# Mutations in a nanobody directed at a DUF6488 family protein

The target is a DUF6488 family protein from Cellvibrio.

Target sequence: MKNPIFALLFGLLSGVTSVIAHEGHDHSYITETSAVDVAKNYSIQLTSTKGEFEVDSLPESWREVSTKNAKLHENGDGYYIVAVENAKEQKTLYVLMTSNGDVYGANFTGEFAILKR

Starting nanobody, numbered sequentially along the chain: EVQLQASGGGLVQAGGSLRLSCAASGRTIKYYDMAWFRQAPGKEREFVTAINALTGKTSYTDSVKGRFTISRDNAKNTVYLEMNSLKPEDTAVYYCATRTEGGRYISTDPSDYDYWGQGTQVTVSS

Predicted structure:
């Protein structure tokens, strides 16, 4: 009778520890690599779907951008700005997002009024 | 324009708990700072807590830290205030408010908030 009680105690401890994996996370912080991917995908999305921000559409040439065209521009306190370059258009799209990856702004200057207030 | 409806107040004994809700309509609150203020009889309206729309950071007045928790559910367009370990001095009308011109930082100044709910009464008996 060596396993039932020990397994139950171990199972209970494992059950408790598994609860902490996502214990009511209201704020998911994505990695910098994920932020870069979010911005790249957002720029491609703007070739076919109208956005909500200053830059709300992009020409079709942006469909071919990849993660090699995107890099972290700023890792702010609770937000990211990613620069997505399109050499063909000679433009850089700056994408502002929350720390959980929600897109919050997009422009060609990298200046966001919300950050100056 | 945003319309806010605060609810969930009531009478509770000291040490008890309540959950307030602030349901918004008219516009999504996703892009706005959301705050709770309170006003006790004979006192000025005071800051309780807020959550920043951009950063997701929260701030609490010292007297409620560790006992109150603000959260938001953007899908339901609703903000919550979980109140635990309630004390008689928490007795007040609780108001939710929005700040549409927010930045990176939370404001504790009621004059920075644009839209206000009608409030919900919380009464904590000793």
């Amino acid at each position: 009778m060596k396993n039932p009680i020990f397994a139950l105690l171990f199972g209970l401890l494992s059950g408790v520890t598994s609860v902490i994996a996502h214990e009511g996370h209201d704020h998911s912080y994505i990695t910098e690599t994920s932020a870069v991917d979010v911005a790249k995908n957002y720029s491609i999305q703007l070739t076919s779907t109208k956005g909500e921000f200053e830059v709300d559409s992009l020409p079709e040439s942006w469909r071919e951008v990849s993660t090699k065209n995107a890099k972290l521009h700023e890792n702010g306190d609770g937000y990211y700005i990613v620069a997505v370059e399109n050499a063909k258009e000679q433009k850089t799209l700056y994408v502002l997002m929350t720390s959980n990856g929600d897109v919050y702004g997009a422009n060609f200057t990298g200046e966001f009024a919300i950050l100056k207030r | 324009e945003v319309q806010l409806q605060a609810s969930g107040g009531g009478l509770v004994q000291a040490g008890g708990s309540l959950r307030l809700s602030c349901a918004a309509s008219g516009r999504t609150i996703k892009y706005y700072d959301m705050a709770w203020f309170r006003q006790a009889p004979g006192k000025e309206r005071e800051f309780v807590t807020a959550i920043n729309a951009l950063t997701g950071k929260t701030s609490y007045t010292d007297s409620v830290k560790g006992r109150f928790t603000i959260s938001r559910d953007n899908a339901k367009n609703t903000v919550y205030l979980e109140m635990n370990s309630l004390k008689p001095e928490d007795t007040a009308v609780y108001y939710c408010a929005t700040r549409t011109e927010g930045g990176r930082y939370i404001s504790t100044d009621p004059s920075d908030y644009d839209y206000w709910g009608q409030g919900t009464q919380v009464t904590v008996s000793s």

Every structure and outcome below is a computed view of the interface, and none is a laboratory measurement.

1. The mutation T55D alters a residue in the binder's CDR2 that rests against target G78. Provided T55D is present, the binder's hold on the target is predicted to loosen greatly. The mutant has no reliable pose from which to read contacts. One plausible cause is repulsion between the new carboxylate and nearby target D77. The starting design remains the parent sequence.

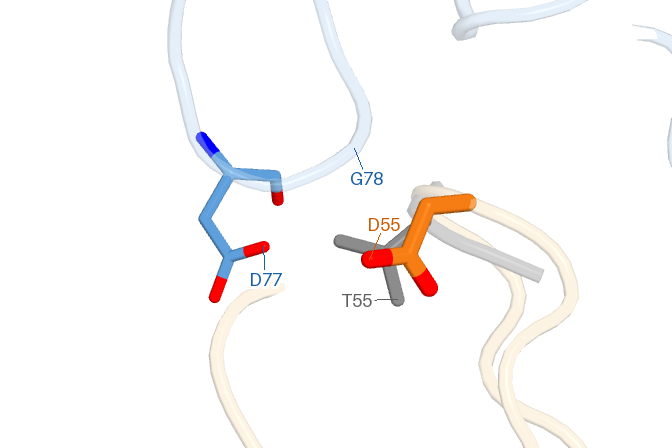
T55D laid onto the parent's pose near target D77 and G78, with the old side chain gray, the new one orange and target residues blue. These views use one predicted model apiece and draw its polar contacts as dashes; the description keeps to bonds found in a majority of the models.

2. This mutant combines Y31N in CDR1 with T55Y. Binder Y31 hydrogen-bonds to target E52 and meets target Y104 through both packing and a backbone hydrogen bond, while T55 lies against target G78. With these mutations, predicted binding weakens sharply, and both are dropped. No dependable placement emerges. Losing the aromatic ring at 31 or adding bulk at 55 could be responsible.

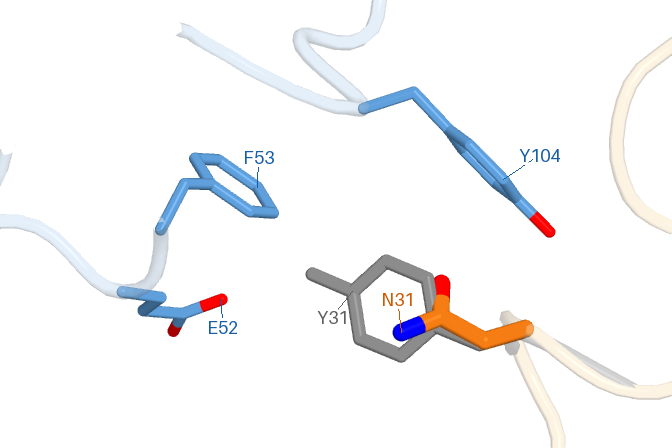
Y31N laid onto the parent's pose, with target E52, F53 and Y104.

3. K57N replaces a CDR2 lysine that forms a salt bridge with target D77. Predicted affinity after K57N is reduced, so the lysine stays. The mutant's position on the target is uncertain, but asparagine is shorter and uncharged, and the missing ion pair probably explains the loss.

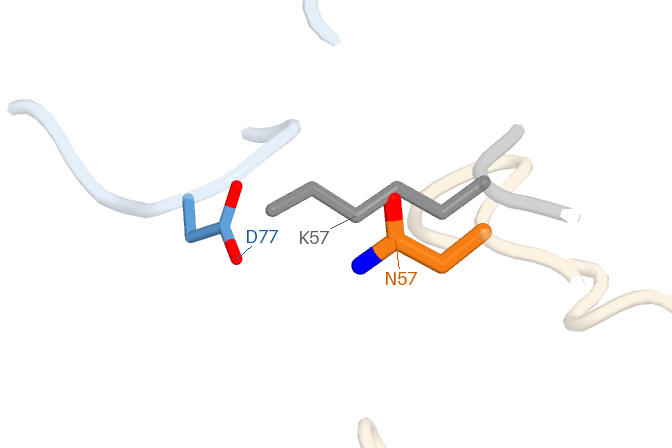
K57N beside target D77.

4. A53S and T58V arrive together in CDR2. Binder A53 only grazes target T98 and Y104, and T58 has no consistent partner. The likely effect of the pair is that binding gets stronger, and this mutant becomes the parent sequence. The pose shifts: S53 hydrogen-bonds to target Y104 and packs against it, while V58 brushes target H25. A small hydroxyl group appears well suited to the tyrosine, although neither mutation is tried alone and the credit cannot be assigned.

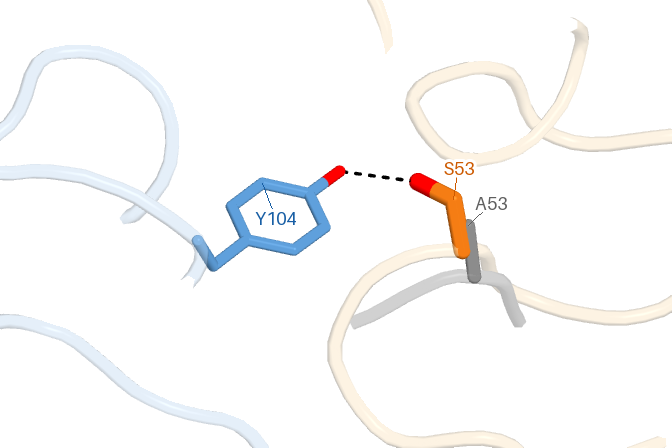
A53S beside target Y104.

5. S53N enlarges the serine that now packs against and hydrogen-bonds to target Y104. As for this mutation, the binder is expected to end up binding far worse, and serine is kept. The model finds no convincing pose. Asparagine can also form hydrogen bonds, so the difficulty may be too little room for its amide.

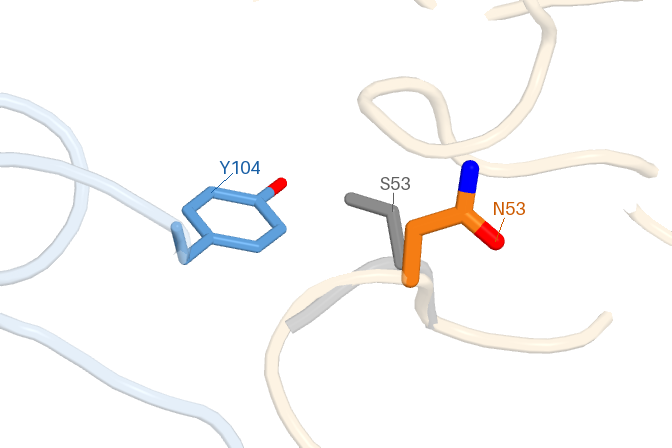
S53N laid onto the parent's pose, with target Y104.

6. Y31L is paired with T55S. Binder Y31 retains its hydrogen bonds to target E52 and Y104 and packs against target F53 and Y104, while T55 still meets target G78. Provided both mutations are present, the modelled hold loosens severely, and neither is retained. The arrangement of the complex becomes uncertain. Leucine lacks tyrosine's ring and hydroxyl, and serine lacks threonine's methyl group; either loss could matter.

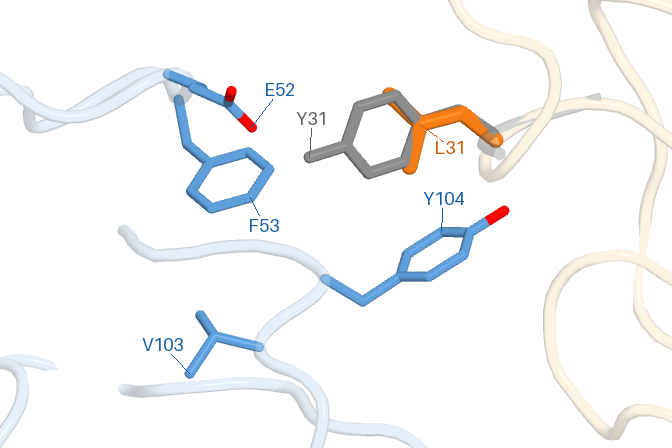
Y31L laid onto the parent's pose, with target E52, F53, V103 and Y104.

7. L54F changes a CDR2 leucine nestled among target Y79, L96, Y104 and I114. With L54F, computed binding weakens drastically, and the parent sequence stands. No trustworthy pose results. Phenylalanine is hydrophobic, as these neighbors seem to require, but its broad, rigid ring probably fits poorly in the space that leucine fills.

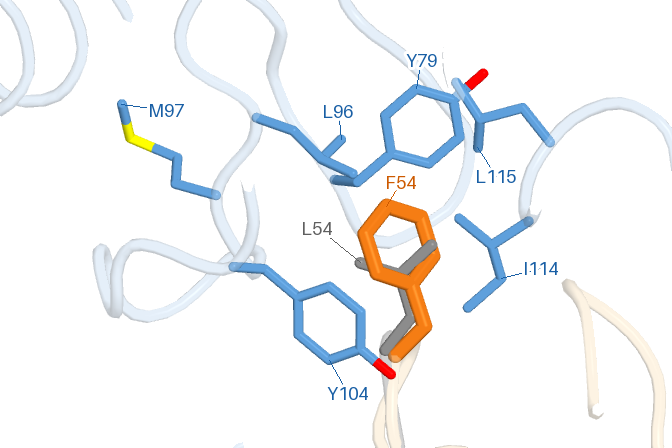
L54F laid onto the parent's pose, among target Y79, L96, Y104 and I114.

8. G102D adds an acidic side chain in CDR3, where the glycine backbone hydrogen-bonds to target R117. Predicted affinity after G102D is greatly reduced, and the mutation is discarded. An aspartate near an arginine might seem favorable, yet the model cannot place this mutant with confidence. The known contacts do not explain the result.

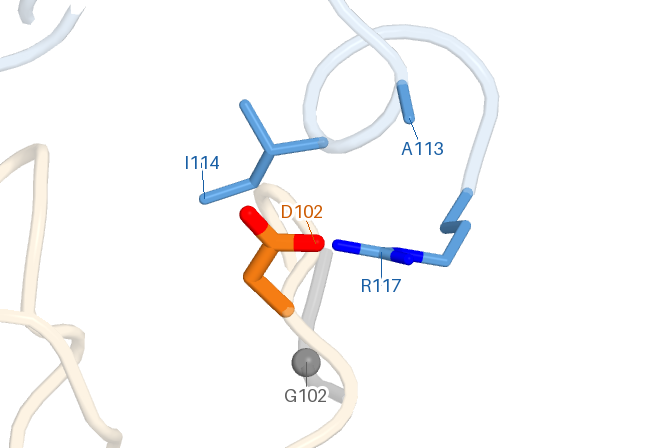
G102D laid onto the parent's pose, with target A113, I114 and R117.

9. G102N puts a neutral amide on the same residue, whose backbone bonds to target R117. The expected effect is that binding gets stronger, and G102N joins the parent sequence. The bond to R117 survives a shift in pose, and binder R104 gains a backbone-to-backbone hydrogen bond with target I114. Asparagine may favor a loop shape that aligns the two main chains. Since aspartate is almost the same size, its failure now seems to reflect charge or hydrogen-bonding pattern more than bulk.

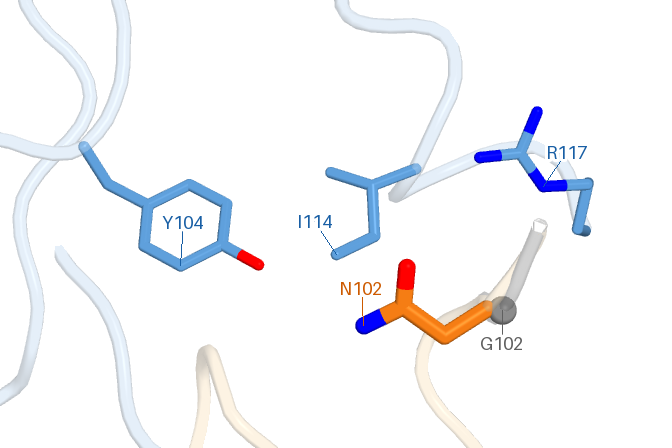
G102N with the earlier binder laid onto the new pose, near target Y104, I114 and R117.

10. L54I is combined with E101P in CDR3. Binder L54 packs among target Y79, L96, Y104 and I114, whereas E101, initially salt-bridged to target R117, now hardly reaches it. As for this pair, the binder is predicted to end up binding much worse, so neither is carried forward. The mutant lacks a credible pose. Isoleucine branches closer to the backbone than leucine, and proline constrains the loop; their effects cannot be separated here.

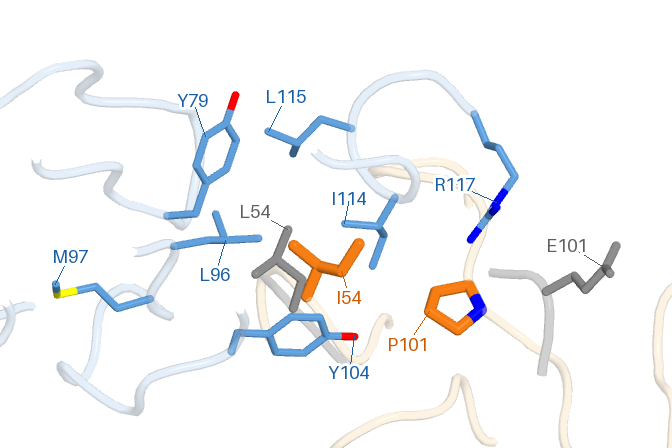
L54I and E101P laid onto the parent's pose, with target Y79, L96, Y104, I114 and R117.

11. L54N makes the residue between target Y79, L96, Y104 and I114 polar at little change in size. Provided L54N is present, the hold is expected to loosen greatly, and leucine remains. The model settles on no reliable placement. An amide would probably give up water here without finding good partners. Taken with L54F, this suggests that the site selects for both hydrophobicity and shape.

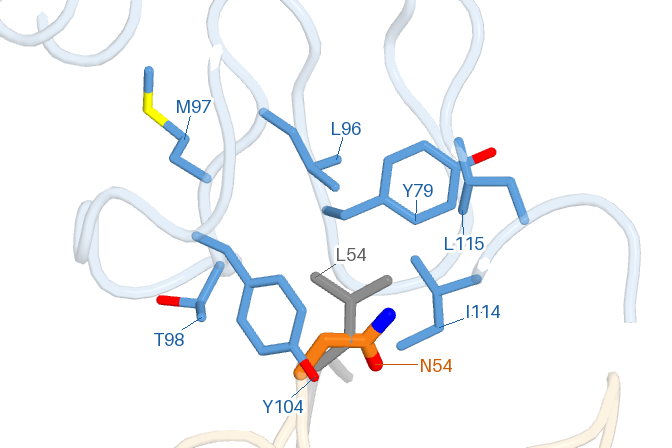
L54N laid onto the parent's pose, among target Y79, L96, Y104 and I114.

12. G103S alters a CDR3 glycine that makes only glancing contact with target I114 and R117. With G103S, predicted binding improves, and the mutant becomes the parent sequence. The pose adjusts, and S103 packs against R117. A small side chain apparently supplies contact that glycine cannot, and it may also steady the loop.

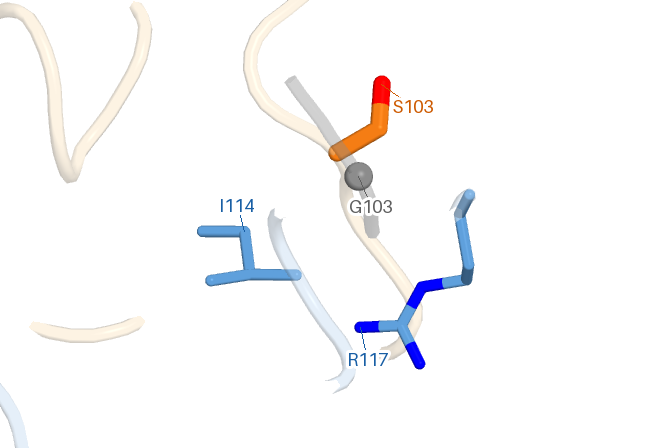
G103S beside target I114 and R117.

13. V58I lengthens a CDR2 residue that now just skims target G24. Predicted affinity after V58I is essentially unchanged, so the parent sequence keeps valine. I58 does pack against target H22, but this contact is probably too peripheral to contribute much.

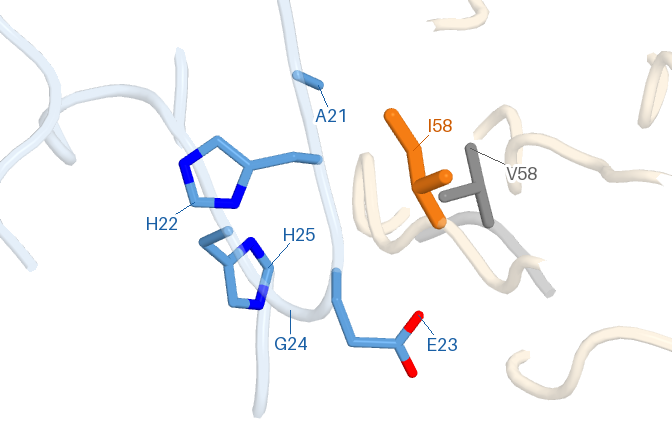
V58I beside target residues A21 through H25.

14. S103T adds a methyl group to the serine lying against target R117. The likely effect is that binding gets weaker, and serine is retained. In the shifted pose, T103 loses that packing and only brushes target I114, while binder N102 loses its backbone hydrogen bond to R117. The branched side chain seems to displace the loop, costing a neighbor's contact along with its own.

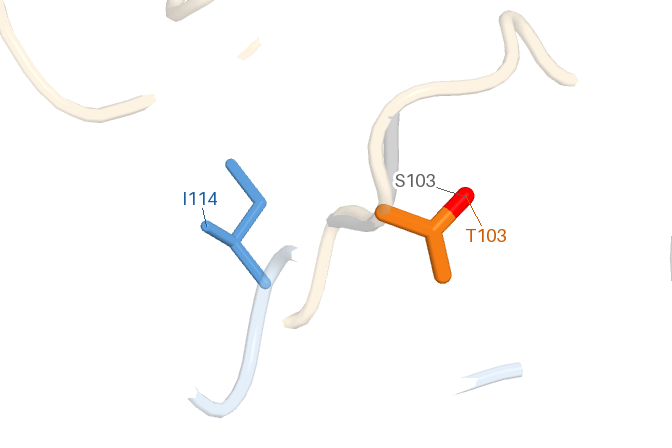
S103T with the earlier binder laid onto the new pose, near target I114.

15. L54N returns, this time with T55L. Binder L54 contacts target Y79, L96, Y104 and I114, and T55 contacts target G78. As for this mutant, the binder is modelled as binding far worse, and both mutations are set aside. No dependable pose is found. L54N alone already causes a large predicted loss, so the result shows only that leucine at 55 does not rescue it.

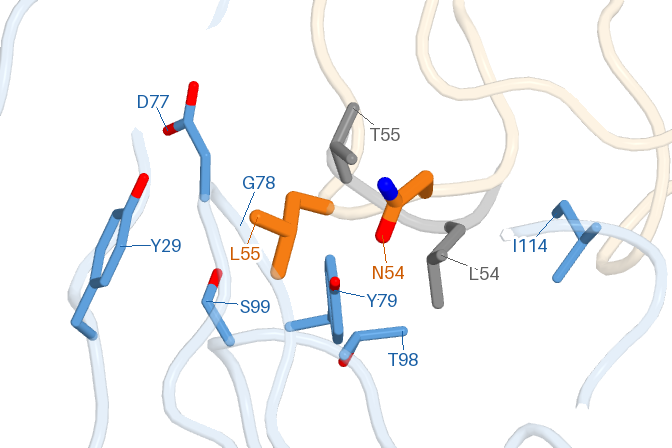
L54N and T55L laid onto the parent's pose, with target D77, G78, Y79, T98 and I114.

16. S53M substitutes a long, nonpolar side chain for the serine that packs against and hydrogen-bonds to target Y104. Provided S53M is present, the predicted hold loosens sharply, and the parent sequence is unchanged. The mutant's placement is uncertain. Alanine and serine are accommodated here while asparagine and methionine are not, which points to a size limit.

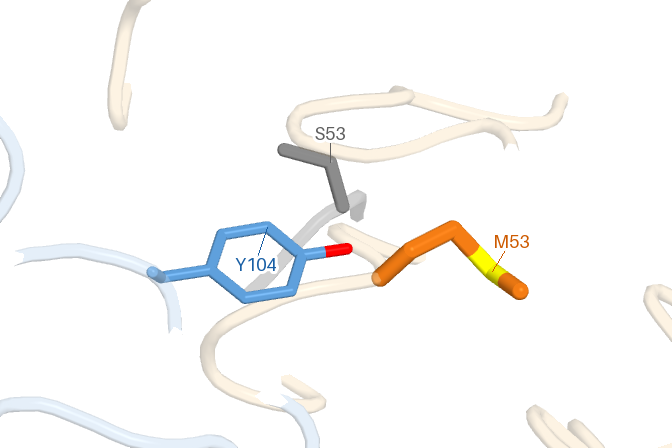
S53M beside target Y104.

17. N102S shortens the CDR3 residue whose backbone hydrogen-bonds to target R117. With N102S, computed binding weakens, and asparagine stays. The pose moves but the hydrogen bond persists, so that contact does not account for the difference. Asparagine may support the loop's shape better than the other residues tried here.

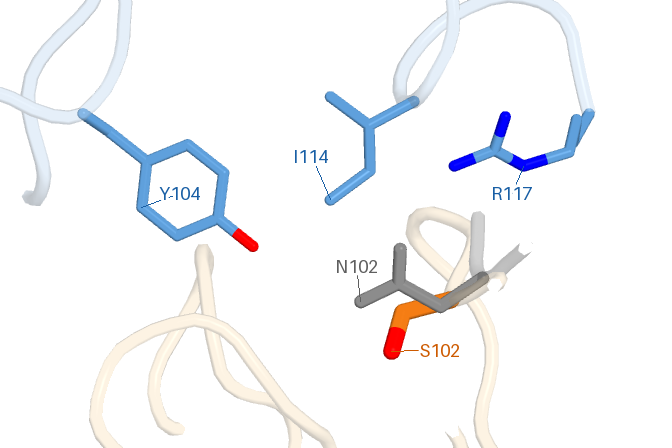
N102S near target Y104, I114 and R117.

The best design overall is mutant 12, which carries A53S, T58V, G102N and G103S. It is predicted to bind far better than the starting nanobody, and its interface is modelled with confidence.

Final sequence: EVQLQASGGGLVQAGGSLRLSCAASGRTIKYYDMAWFRQAPGKEREFVTAINSLTGKVSYTDSVKGRFTISRDNAKNTVYLEMNSLKPEDTAVYYCATRTENSRYISTDPSDYDYWGQGTQVTVSS

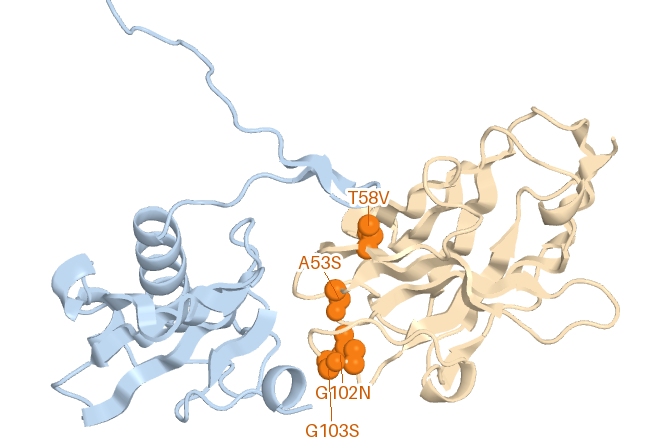
The final complex, with the target pale blue, the binder pale orange and the side chains that differ from the start as orange spheres.

Against this target, the predictions favor a closely fitted CDR2. Binder position 54 calls for leucine among target Y79, L96, Y104 and I114. Position 53 needs a small side chain beside target Y104, with serine offering a hydrogen bond, and lysine at 57 complements target D77. Position 58 accepts valine or isoleucine.

In CDR1 of the final model, binder K30 forms a salt bridge with target E52, and Y31 engages target E52, F53 and Y104. Tyrosine at 31 and threonine at 55, against target G78, are the safest choices, although among their replacements only T55D is tried alone. In CDR3, the predictions favor asparagine at 102 and serine at 103, both meeting target R117, with the backbone of binder R104 bonded to that of target I114.

The predictions argue against aspartate at binder positions 55 and 102, side chains larger than serine at 53 and 103, an aromatic ring or polar amide at 54, and removal of the positive charge at 57.